Mutational analysis of a nanobody designed against a Mytilus oxt-like xylosyltransferase

The target was an oxt-like xylosyltransferase from the mussel Mytilus, possibly a single domain of the full protein, and the binder was a nanobody of 119 residues.

Target sequence: MNPDVSPTAAVSCLIKTCQNGNCVNDSCQCTPNYAGDYCQKAYSLSGCYWNDLPVELIIPLITPQICVDACIKGSYEYAGLRIGYRCKCGTNISDPFQAAMSACDVDCNGDSAYKCGGAQAMSIYHIV

Starting nanobody: QVQLVESGGGLVQPGGSLRLSCAASGSRFSLNYMGWYRQAPGEQRESVASMYPFGLTTYADSVKGRFTISRDNAKNTVALQMNSLKPEDTAVYYCHAVFKDDDEDDDYWGQGTQVTVSS

Backbone model:
């Protein structure tokens, strides 16, 4: 029963070992498509889906990386982004109903270089 | 109605420290997000440090290693410890919170607290 951990200090690079990245300024800088505190999880875009995911987070200035990182912290295997600011987490995609990628055309509020789903559809990332 | 109350701003010399605090009054709402933004004169408001669900934190590159965000869930407070302050950290600092309601319009901002780093 440990629902909340308030990080107060980063683990020093002198003792921190990043799996798929390098430690810089006491945090791991992950190589592309890796995430987690030690870059220990791979993730990839599974596609654009009409499906939903059960756990909703609202993250101002969201990017796909932030949503994926949050879902990893919650121990979920899927991270979905919708309408530019909503992040949803889940353990599976029940009965997948895939959409065309053009349905996931809304820019992320945190970085317009990325798409964060659409008005109705969700960009879903799989975390391994 | 939720109210955010900020404290801890002031004048400090370069290299000094300040601790900002932001308390969300009187609510049992599940906190989805709390964070700190700052705005210097003539600049756009920028995110400084954020506390997301499950304990995820992020920092602007310009403050990494110097600033630390922390949260006390029992008191619904978020603090920003600012060490090794530089003149470029001078700004009005705003607390920002989003609670677990469906609407994007349910976000809240404090009135701001001035931080001035000057000799």
């Amino acid at each position: 029963m440990n629902p909340d951990v308030s990080p107060t200090a980063a683990v020093s690079c002198l003792i921190k070992t990043c799996q798929n990245g390098n430690c810089v300024n006491d945090s791991c800088q992950c190589t592309p498509n890796y995430a987690g505190d030690y870059c220990q999880k791979a993730y990839s875009l599974s596609g654009c889906y009409w499906n939903d995911l059960p756990v909703e987070l609202i993250i101002p200035l969201i990017t796909p990386q932030i949503c994926v990182d949050a879902c990893i912290k919650g121990s979920y295997e899927y991270a979905g982004l919708r309408i530019g600011y909503r992040c949803k987490c889940g353990t599976n995609i029940s009965d997948p109903f895939q959409a065309a990628m053009s349905a996931c055309d809304v820019d992320c509020n945190g970085d317009s270089a990325y798409k964060c789903g659409g008005a109705q559809a969700m960009s879903i990332y799989h975390i391994v | 109605q939720v109210q955010l109350v900020e404290s801890g701003g002031g004048l400090v010399q370069p290299g000094g420290s300040l601790r900002l605090s932001c308390a969300a009054s009187g609510s049992r709402f599940s906190l989805n997000y709390m964070g700190w933004y700052r705005q210097a004169p003539g600049e756009q408001r920028e995110s400084v440090a954020s506390m997301y669900p499950f304990g995820l934190t992020t920092y602007a590159d310009s403050v990494k290693g110097r600033f630390t965000i922390s949260r006390d869930n029992a008191k619904n407070t978020v603090a920003l410890q600012m060490n090794s302050l530089k003149p470029e950290d001078t700004a009005v600092y705003y607390c920002h919170a989003v609670f677990k309601d469906d609407d994007e319009d349910d976000d809240y901002w404090g009135q701001g607290t001035q931080v001035t780093v000057s000799s």

The target site comprised a largely hydrophobic strand from Val55 to Ile59, the adjoining Pro60, and a helix bearing Ile66, Asp69, Ala70, Lys73 and Gly74, with Tyr76 and Arg86 nearby. Residues were numbered sequentially along each chain, without an antibody numbering scheme. All structures and binding outcomes were computed predictions, not experimental measurements. Every mutation was in the nanobody, and each variant was built on and compared with the best design so far, termed the template.

(1) Tyr52Arg/Phe54Asn altered CDR2, where Tyr52 lay against the target's Ile59 and Ile66, and Phe54 against its Leu57, Lys73 and Gly74. For this variant, the interface was predicted to bind far worse. No reliable pose emerged. Replacing aromatic rings with charged and polar groups probably left this hydrophobic surface poorly covered, although the two effects could not be separated.

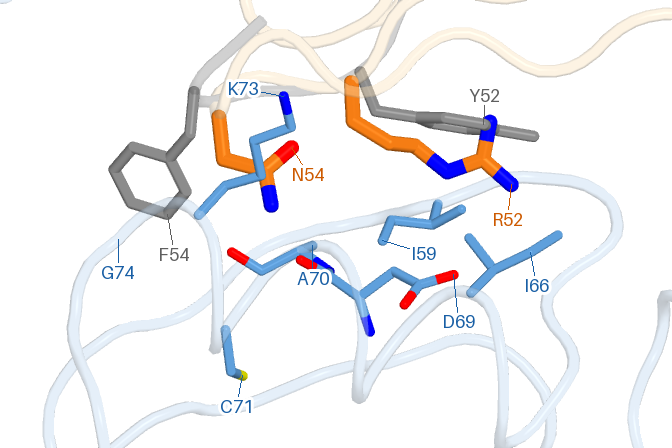
Tyr52Arg/Phe54Asn overlaid on the template pose near the target's Ile59, Ile66, Lys73 and Gly74, with old side chains gray, new ones orange and target residues blue, as in all close-ups. The close-ups each come from a single predicted structure, whose polar contacts are dashed; some don't hold up in repeat predictions, and the text doesn't count them.

(2) Asn32Tyr/Leu56Phe enlarged two interface residues. Asn32, in CDR1, touched the target's Ile58 and hydrogen-bonded to its backbone, while Leu56, in CDR2, rested on the target's Asp69, Ala70 and Lys73. For predicted binding, the pair was very harmful. The binder could not be placed with confidence. Tyrosine may have been unable to reproduce the hydrogen bond of the compact amide, but this variant alone could not assign responsibility.

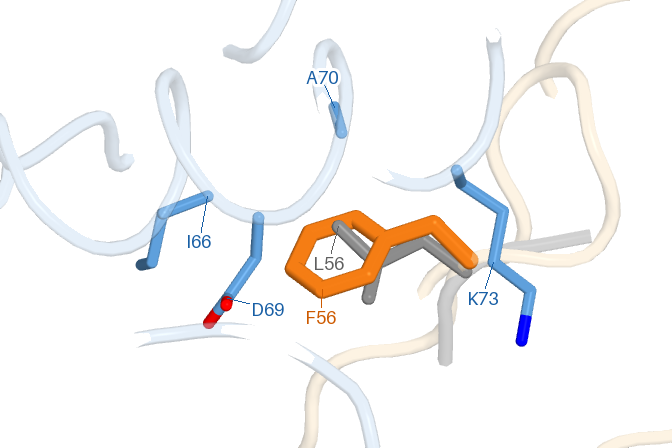
Leu56Phe beside the target's Ile66, Asp69, Ala70 and Lys73.

(3) Tyr52Glu/Glu104Met exchanged the ring covering the target's Ile59 and Ile66 for an acid, and changed a CDR3 residue that had no stable contact. Engineered into the template, these mutations greatly loosened predicted binding. The pose became uncertain. Position 52 was the likelier cause, since a carboxylate is costly to bury against aliphatic side chains.

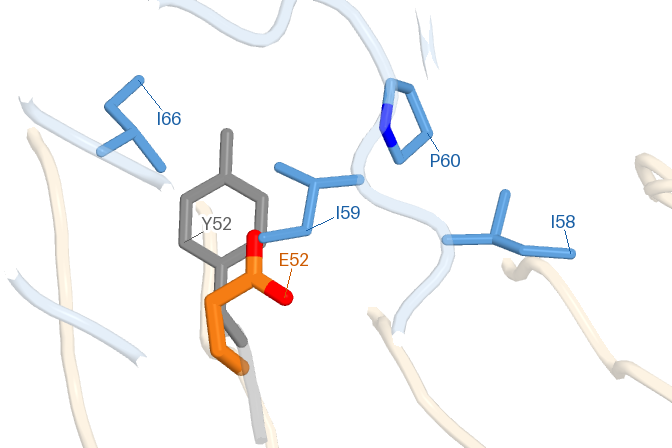
Tyr52Glu overlaid on the template pose near the target's Ile58, Ile59, Pro60 and Ile66.

(4) Val98Ser/Asp102Val affected CDR3, in which Val98 touched the target's Ile58 and Asp102 made no lasting contact. Binding was modelled for this pair, which hurt it. No dependable pose was obtained. Serine may have removed useful nonpolar contact, or either mutation may have altered the conformation of the loop.

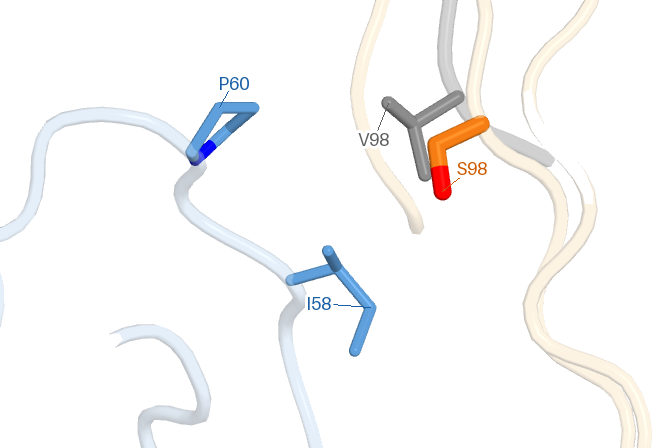
Val98Ser near the target's Ile58 and Pro60.

(5) Pro53Ala/Asp107His replaced a CDR2 proline lying against the target's Leu57 and a CDR3 aspartate without a steady partner. When these were introduced, the predicted complex was tighter, and the variant became the template. Ala53 only grazed Leu57, and His107 also lacked a partner, so the contacts did not explain the gain. Releasing the proline's backbone constraint might have let CDR2 settle more favorably.

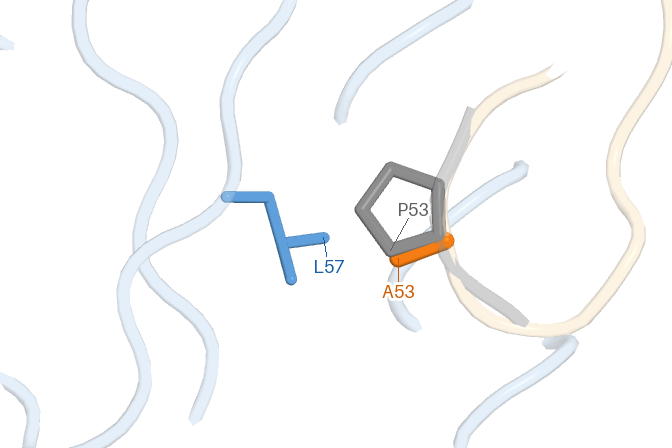
Pro53Ala beside the target's Leu57.

(6) Tyr33Ser/Leu56Phe removed a CDR1 ring that then touched the target's Ile58 and Pro60, and enlarged the leucine on its Asp69, Ala70 and Lys73. With this pair, the modelled complex seemed more tightly bound, and both mutations were carried forward. Ser33 made no stable contact, whereas Phe56 kept the leucine's partners and also reached the target's Ile66. The binder's Tyr52 shifted from Ile66 to Leu57, its Asn32 regained the hydrogen bond to the Ile58 backbone, and its Val98 left Ile58. Broader coverage of the helix plausibly helped. The result also pointed to Asn32Tyr as the likelier problem in variant 2, although the templates differed.

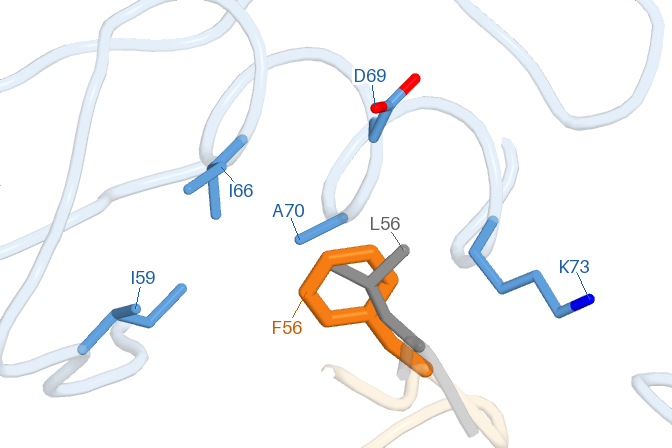
Leu56Phe among the target's Ile59, Ile66, Asp69, Ala70 and Lys73.

(7) Gly55Asp/Glu104Asp changed a CDR2 glycine that brushed the target's Lys73 and shortened a CDR3 acid with no persistent contact. For this variant, the interface was predicted to bind better, and it became the template. Asp55 remained marginally in touch with Lys73, Asp104 grazed the target's Arg86, and the binder's Asp103 gained a backbone hydrogen bond to Arg86. Acids near these basic residues may have been favorable, but neither mutation could be credited alone.

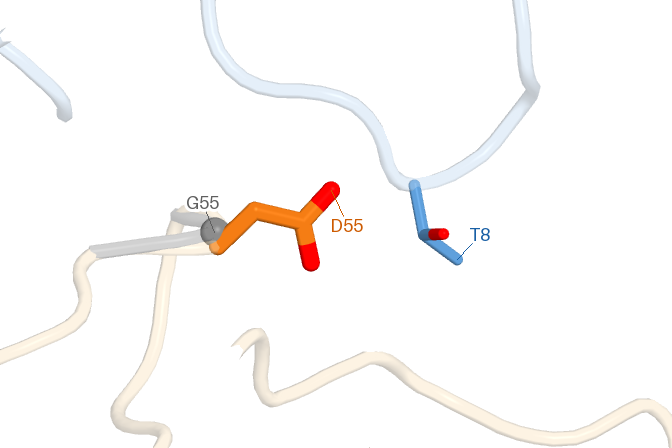
Gly55Asp, shown with the target's Thr8.

(8) Thr58Leu/Lys100Leu placed leucine at a CDR2 position with no steady contact, and at a CDR3 position whose lysine hydrogen-bonded to the backbone of the target's Glu56. For predicted binding, the pair was essentially inconsequential, and the template was retained. The binder's Leu58 met the target's Ile66, while Leu100 lay against the target's Ile58 without the hydrogen bond. New hydrophobic contact may have offset the lost polar one.

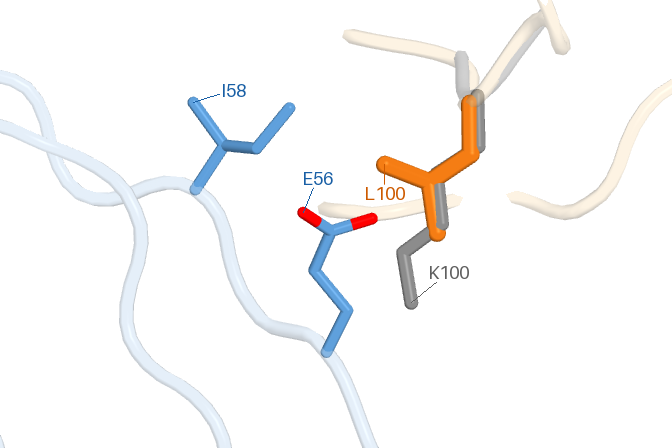
Lys100Leu beside the target's Glu56 and Ile58.

(9) Asn32Glu/Phe54His replaced the amide bonded to the target's Ile58 backbone and the ring that now touched its Leu57, Lys73, Gly74 and Tyr76. Engineered into the template, the mutations were predicted to loosen binding severely. No trustworthy pose remained. Glutamate lacks the hydrogen-bond donor of asparagine, and histidine is smaller and more polar than phenylalanine, so either could have been responsible.

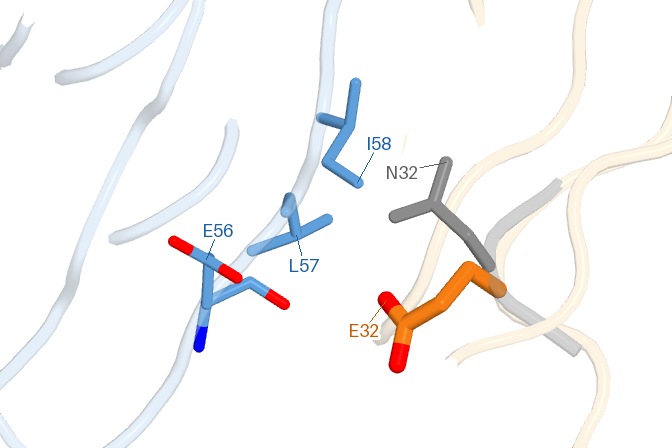
Asn32Glu overlaid on the template pose near the target's Glu56, Leu57 and Ile58.

(10) Asp55Glu/Lys100Arg preserved both charges while enlarging the acid that skimmed the target's Lys73 and the base bonded to its Glu56 backbone. Binding was computed for this pair, which hurt it. Glu55 still only skimmed Lys73, but Arg100 lost the hydrogen bond and made only faint contact with the target's Glu56 and Ile58. The binder's Phe56 also lost Lys73. Geometry therefore appeared to matter beyond charge, and arginine, unlike leucine in variant 8, offered little packing in compensation.

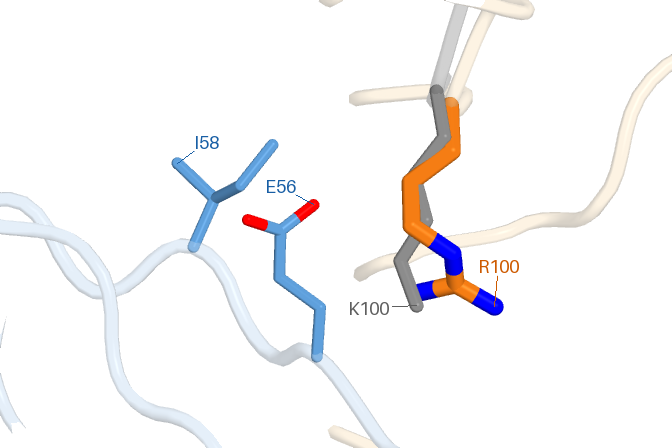
Lys100Arg beside the target's Glu56 and Ile58.

(11) Tyr52Arg/Asp105Asn altered the tyrosine now lying on the target's Leu57 and Ile59, together with a CDR3 aspartate that touched the target's Ile58 and formed a salt bridge with its Arg86. When these were introduced, the predicted complex was far weaker. Its pose could not be established. As in variants 1 and 3, a charge at position 52 probably suited the aliphatic surface poorly, though neutralizing Asp105 may have contributed.

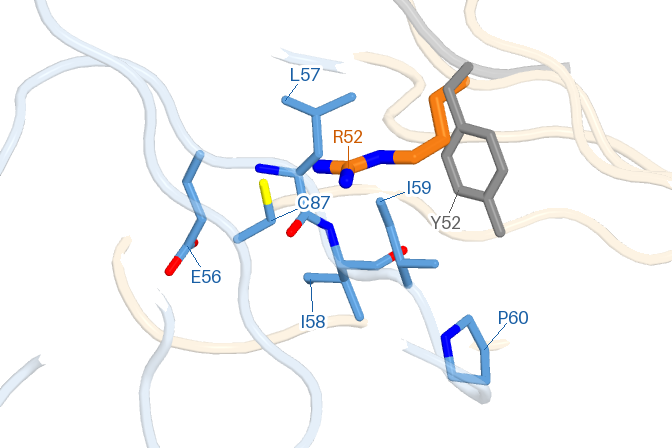
Tyr52Arg overlaid on the template pose near the target's Leu57, Ile58, Ile59 and Pro60.

(12) Ala53Leu/Phe54Asp enlarged the alanine at the edge of the target's Leu57 and put an acid in place of the ring contacting its Leu57, Lys73, Gly74 and Tyr76. With these changes, the modelled complex seemed far more loosely bound. No convincing pose was found. Any attraction to Lys73 was presumably insufficient to replace aromatic packing, and leucine may also have crowded the loop.

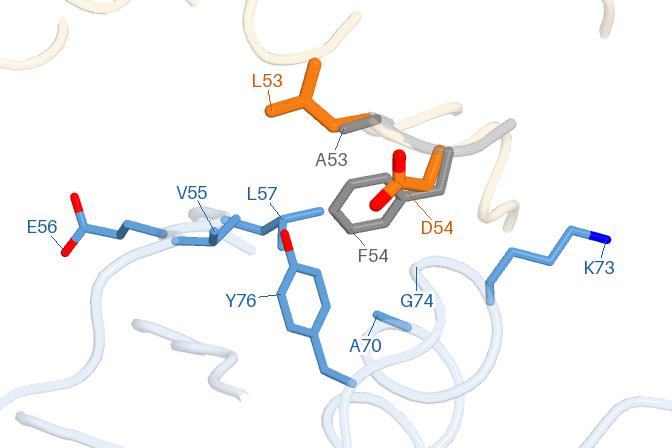
Ala53Leu/Phe54Asp overlaid on the template pose near the target's Val55, Leu57, Lys73, Gly74 and Tyr76.

(13) Tyr52Trp/Phe54Arg introduced a larger ring over the target's Leu57 and Ile59, and a positive charge where phenylalanine met its Leu57, Lys73, Gly74 and Tyr76. For this variant, the interface was predicted to bind far worse. The binder had no well-defined placement. Arginine beside Lys73 could have been repulsive as well as too polar, so the tolerance for tryptophan at position 52 remained unresolved.

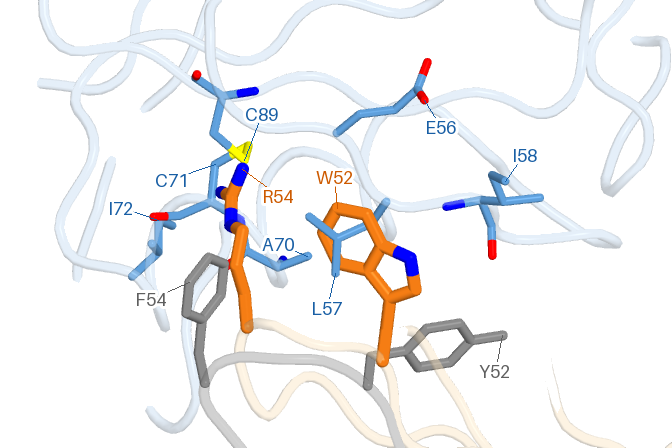
Tyr52Trp/Phe54Arg overlaid on the template pose near the target's Glu56, Leu57, Ile58 and Ala70.

(14) Phe56Trp/Asp104Pro enlarged the ring seated on the target's Ile66, Asp69, Ala70 and Lys73, and replaced the acid grazing its Arg86. For predicted binding, the combination was very harmful. The pose was again unreliable. The indole may have been too bulky for the helix face, or proline may have distorted CDR3.

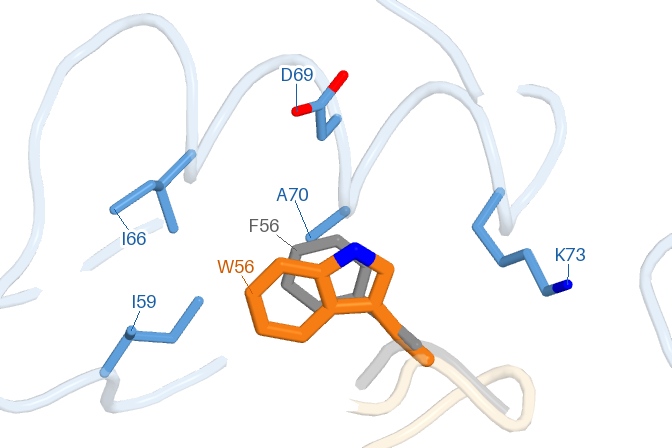
Phe56Trp among the target's Ile59, Ile66, Asp69, Ala70 and Lys73.

(15) Ala53Ser/Phe56Trp combined a hydroxyl at the position bordering the target's Leu57 with the same enlargement of the ring on its helix. Engineered into the template, the pair greatly loosened predicted binding. No secure pose resulted. Because this variant and the previous one shared only Phe56Trp, excess bulk at position 56 was the simplest explanation.

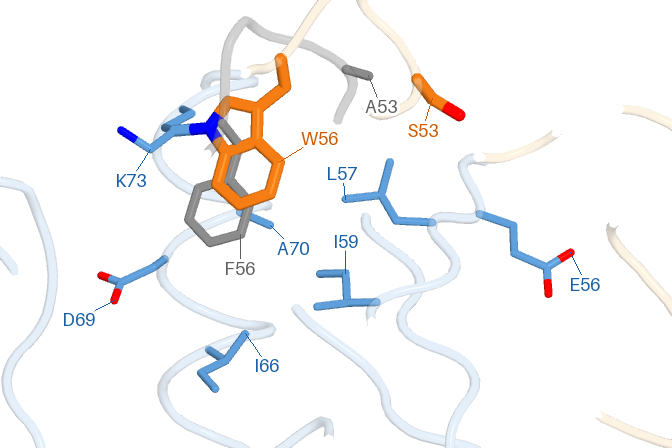
Ala53Ser/Phe56Trp near the target's Leu57, Ile66, Asp69, Ala70 and Lys73.

(16) Ser30Gly/Thr58Leu changed residues in CDR1 and CDR2, neither of which had a steady contact. Binding was modelled for this pair, which helped it, and both mutations were kept. Gly30 had no stable partner, while the binder's Leu58 again met the target's Ile66. The binder's Phe54 gained the target's Val55, and Lys100 added contact with the target's Ile58, although Asp105 lost its salt bridge to Arg86. Leucine probably extended the hydrophobic interface, this time with the Lys100 hydrogen bond intact, but a contribution from glycine could not be excluded.

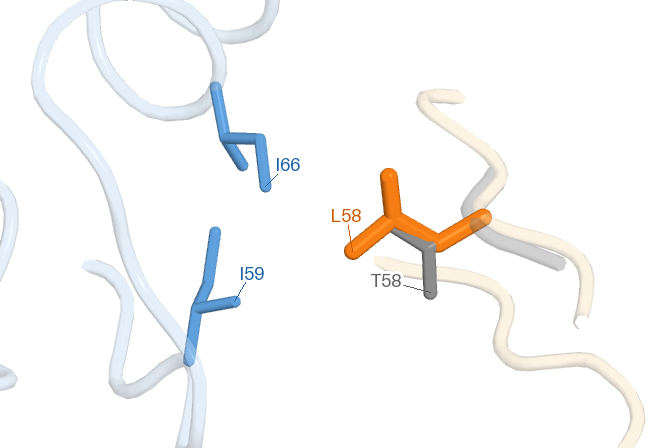
Thr58Leu beside the target's Ile59 and Ile66.

Variant 16 was the best design overall, carrying Ser30Gly/Tyr33Ser/Pro53Ala/Gly55Asp/Leu56Phe/Thr58Leu/Glu104Asp/Asp107His. It was predicted to bind far better than the starting nanobody, with a confidently modelled interface.

Final nanobody: QVQLVESGGGLVQPGGSLRLSCAASGSRFGLNSMGWYRQAPGEQRESVASMYAFDFTLYADSVKGRFTISRDNAKNTVALQMNSLKPEDTAVYYCHAVFKDDDDDDHYWGQGTQVTVSS

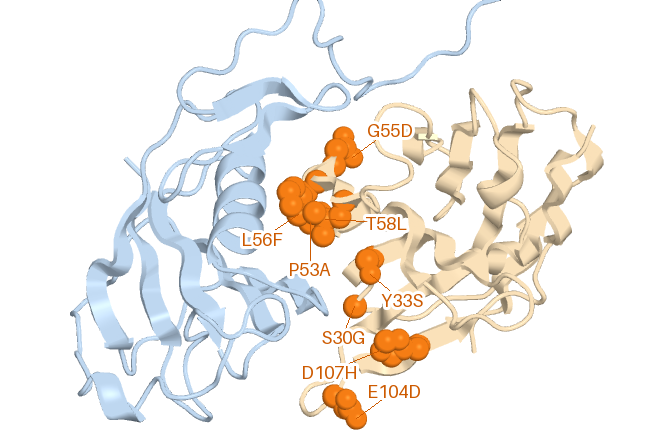
The final complex, with the target pale blue, the binder pale orange and side chains differing from the start shown as orange spheres.

Taken together, the predictions favored an aromatic and aliphatic CDR2 surface spanning the target's strand and helix. The binder's Tyr52 covered Leu57 and Ile59, its Phe54 met Val55, Lys73, Gly74 and Tyr76, its Phe56 lay on Ile66, Asp69, Ala70 and Lys73, and its Leu58 added contact with Ile66. Alongside these, the binder's Asn32 and Lys100 hydrogen-bonded to the backbone of the target's Ile58 and Glu56, respectively, and both joined Asp105 against that Ile58 side chain. Alanine at position 53 and aspartate at 55 and 104 accompanied gains, whereas the salt bridge to Arg86 appeared dispensable. With the caveat that mutations were always tested in pairs, the predictions argued against charge at binder position 52, polar or charged residues at 54, tryptophan at 56, tyrosine or glutamate at 32, and arginine at 100.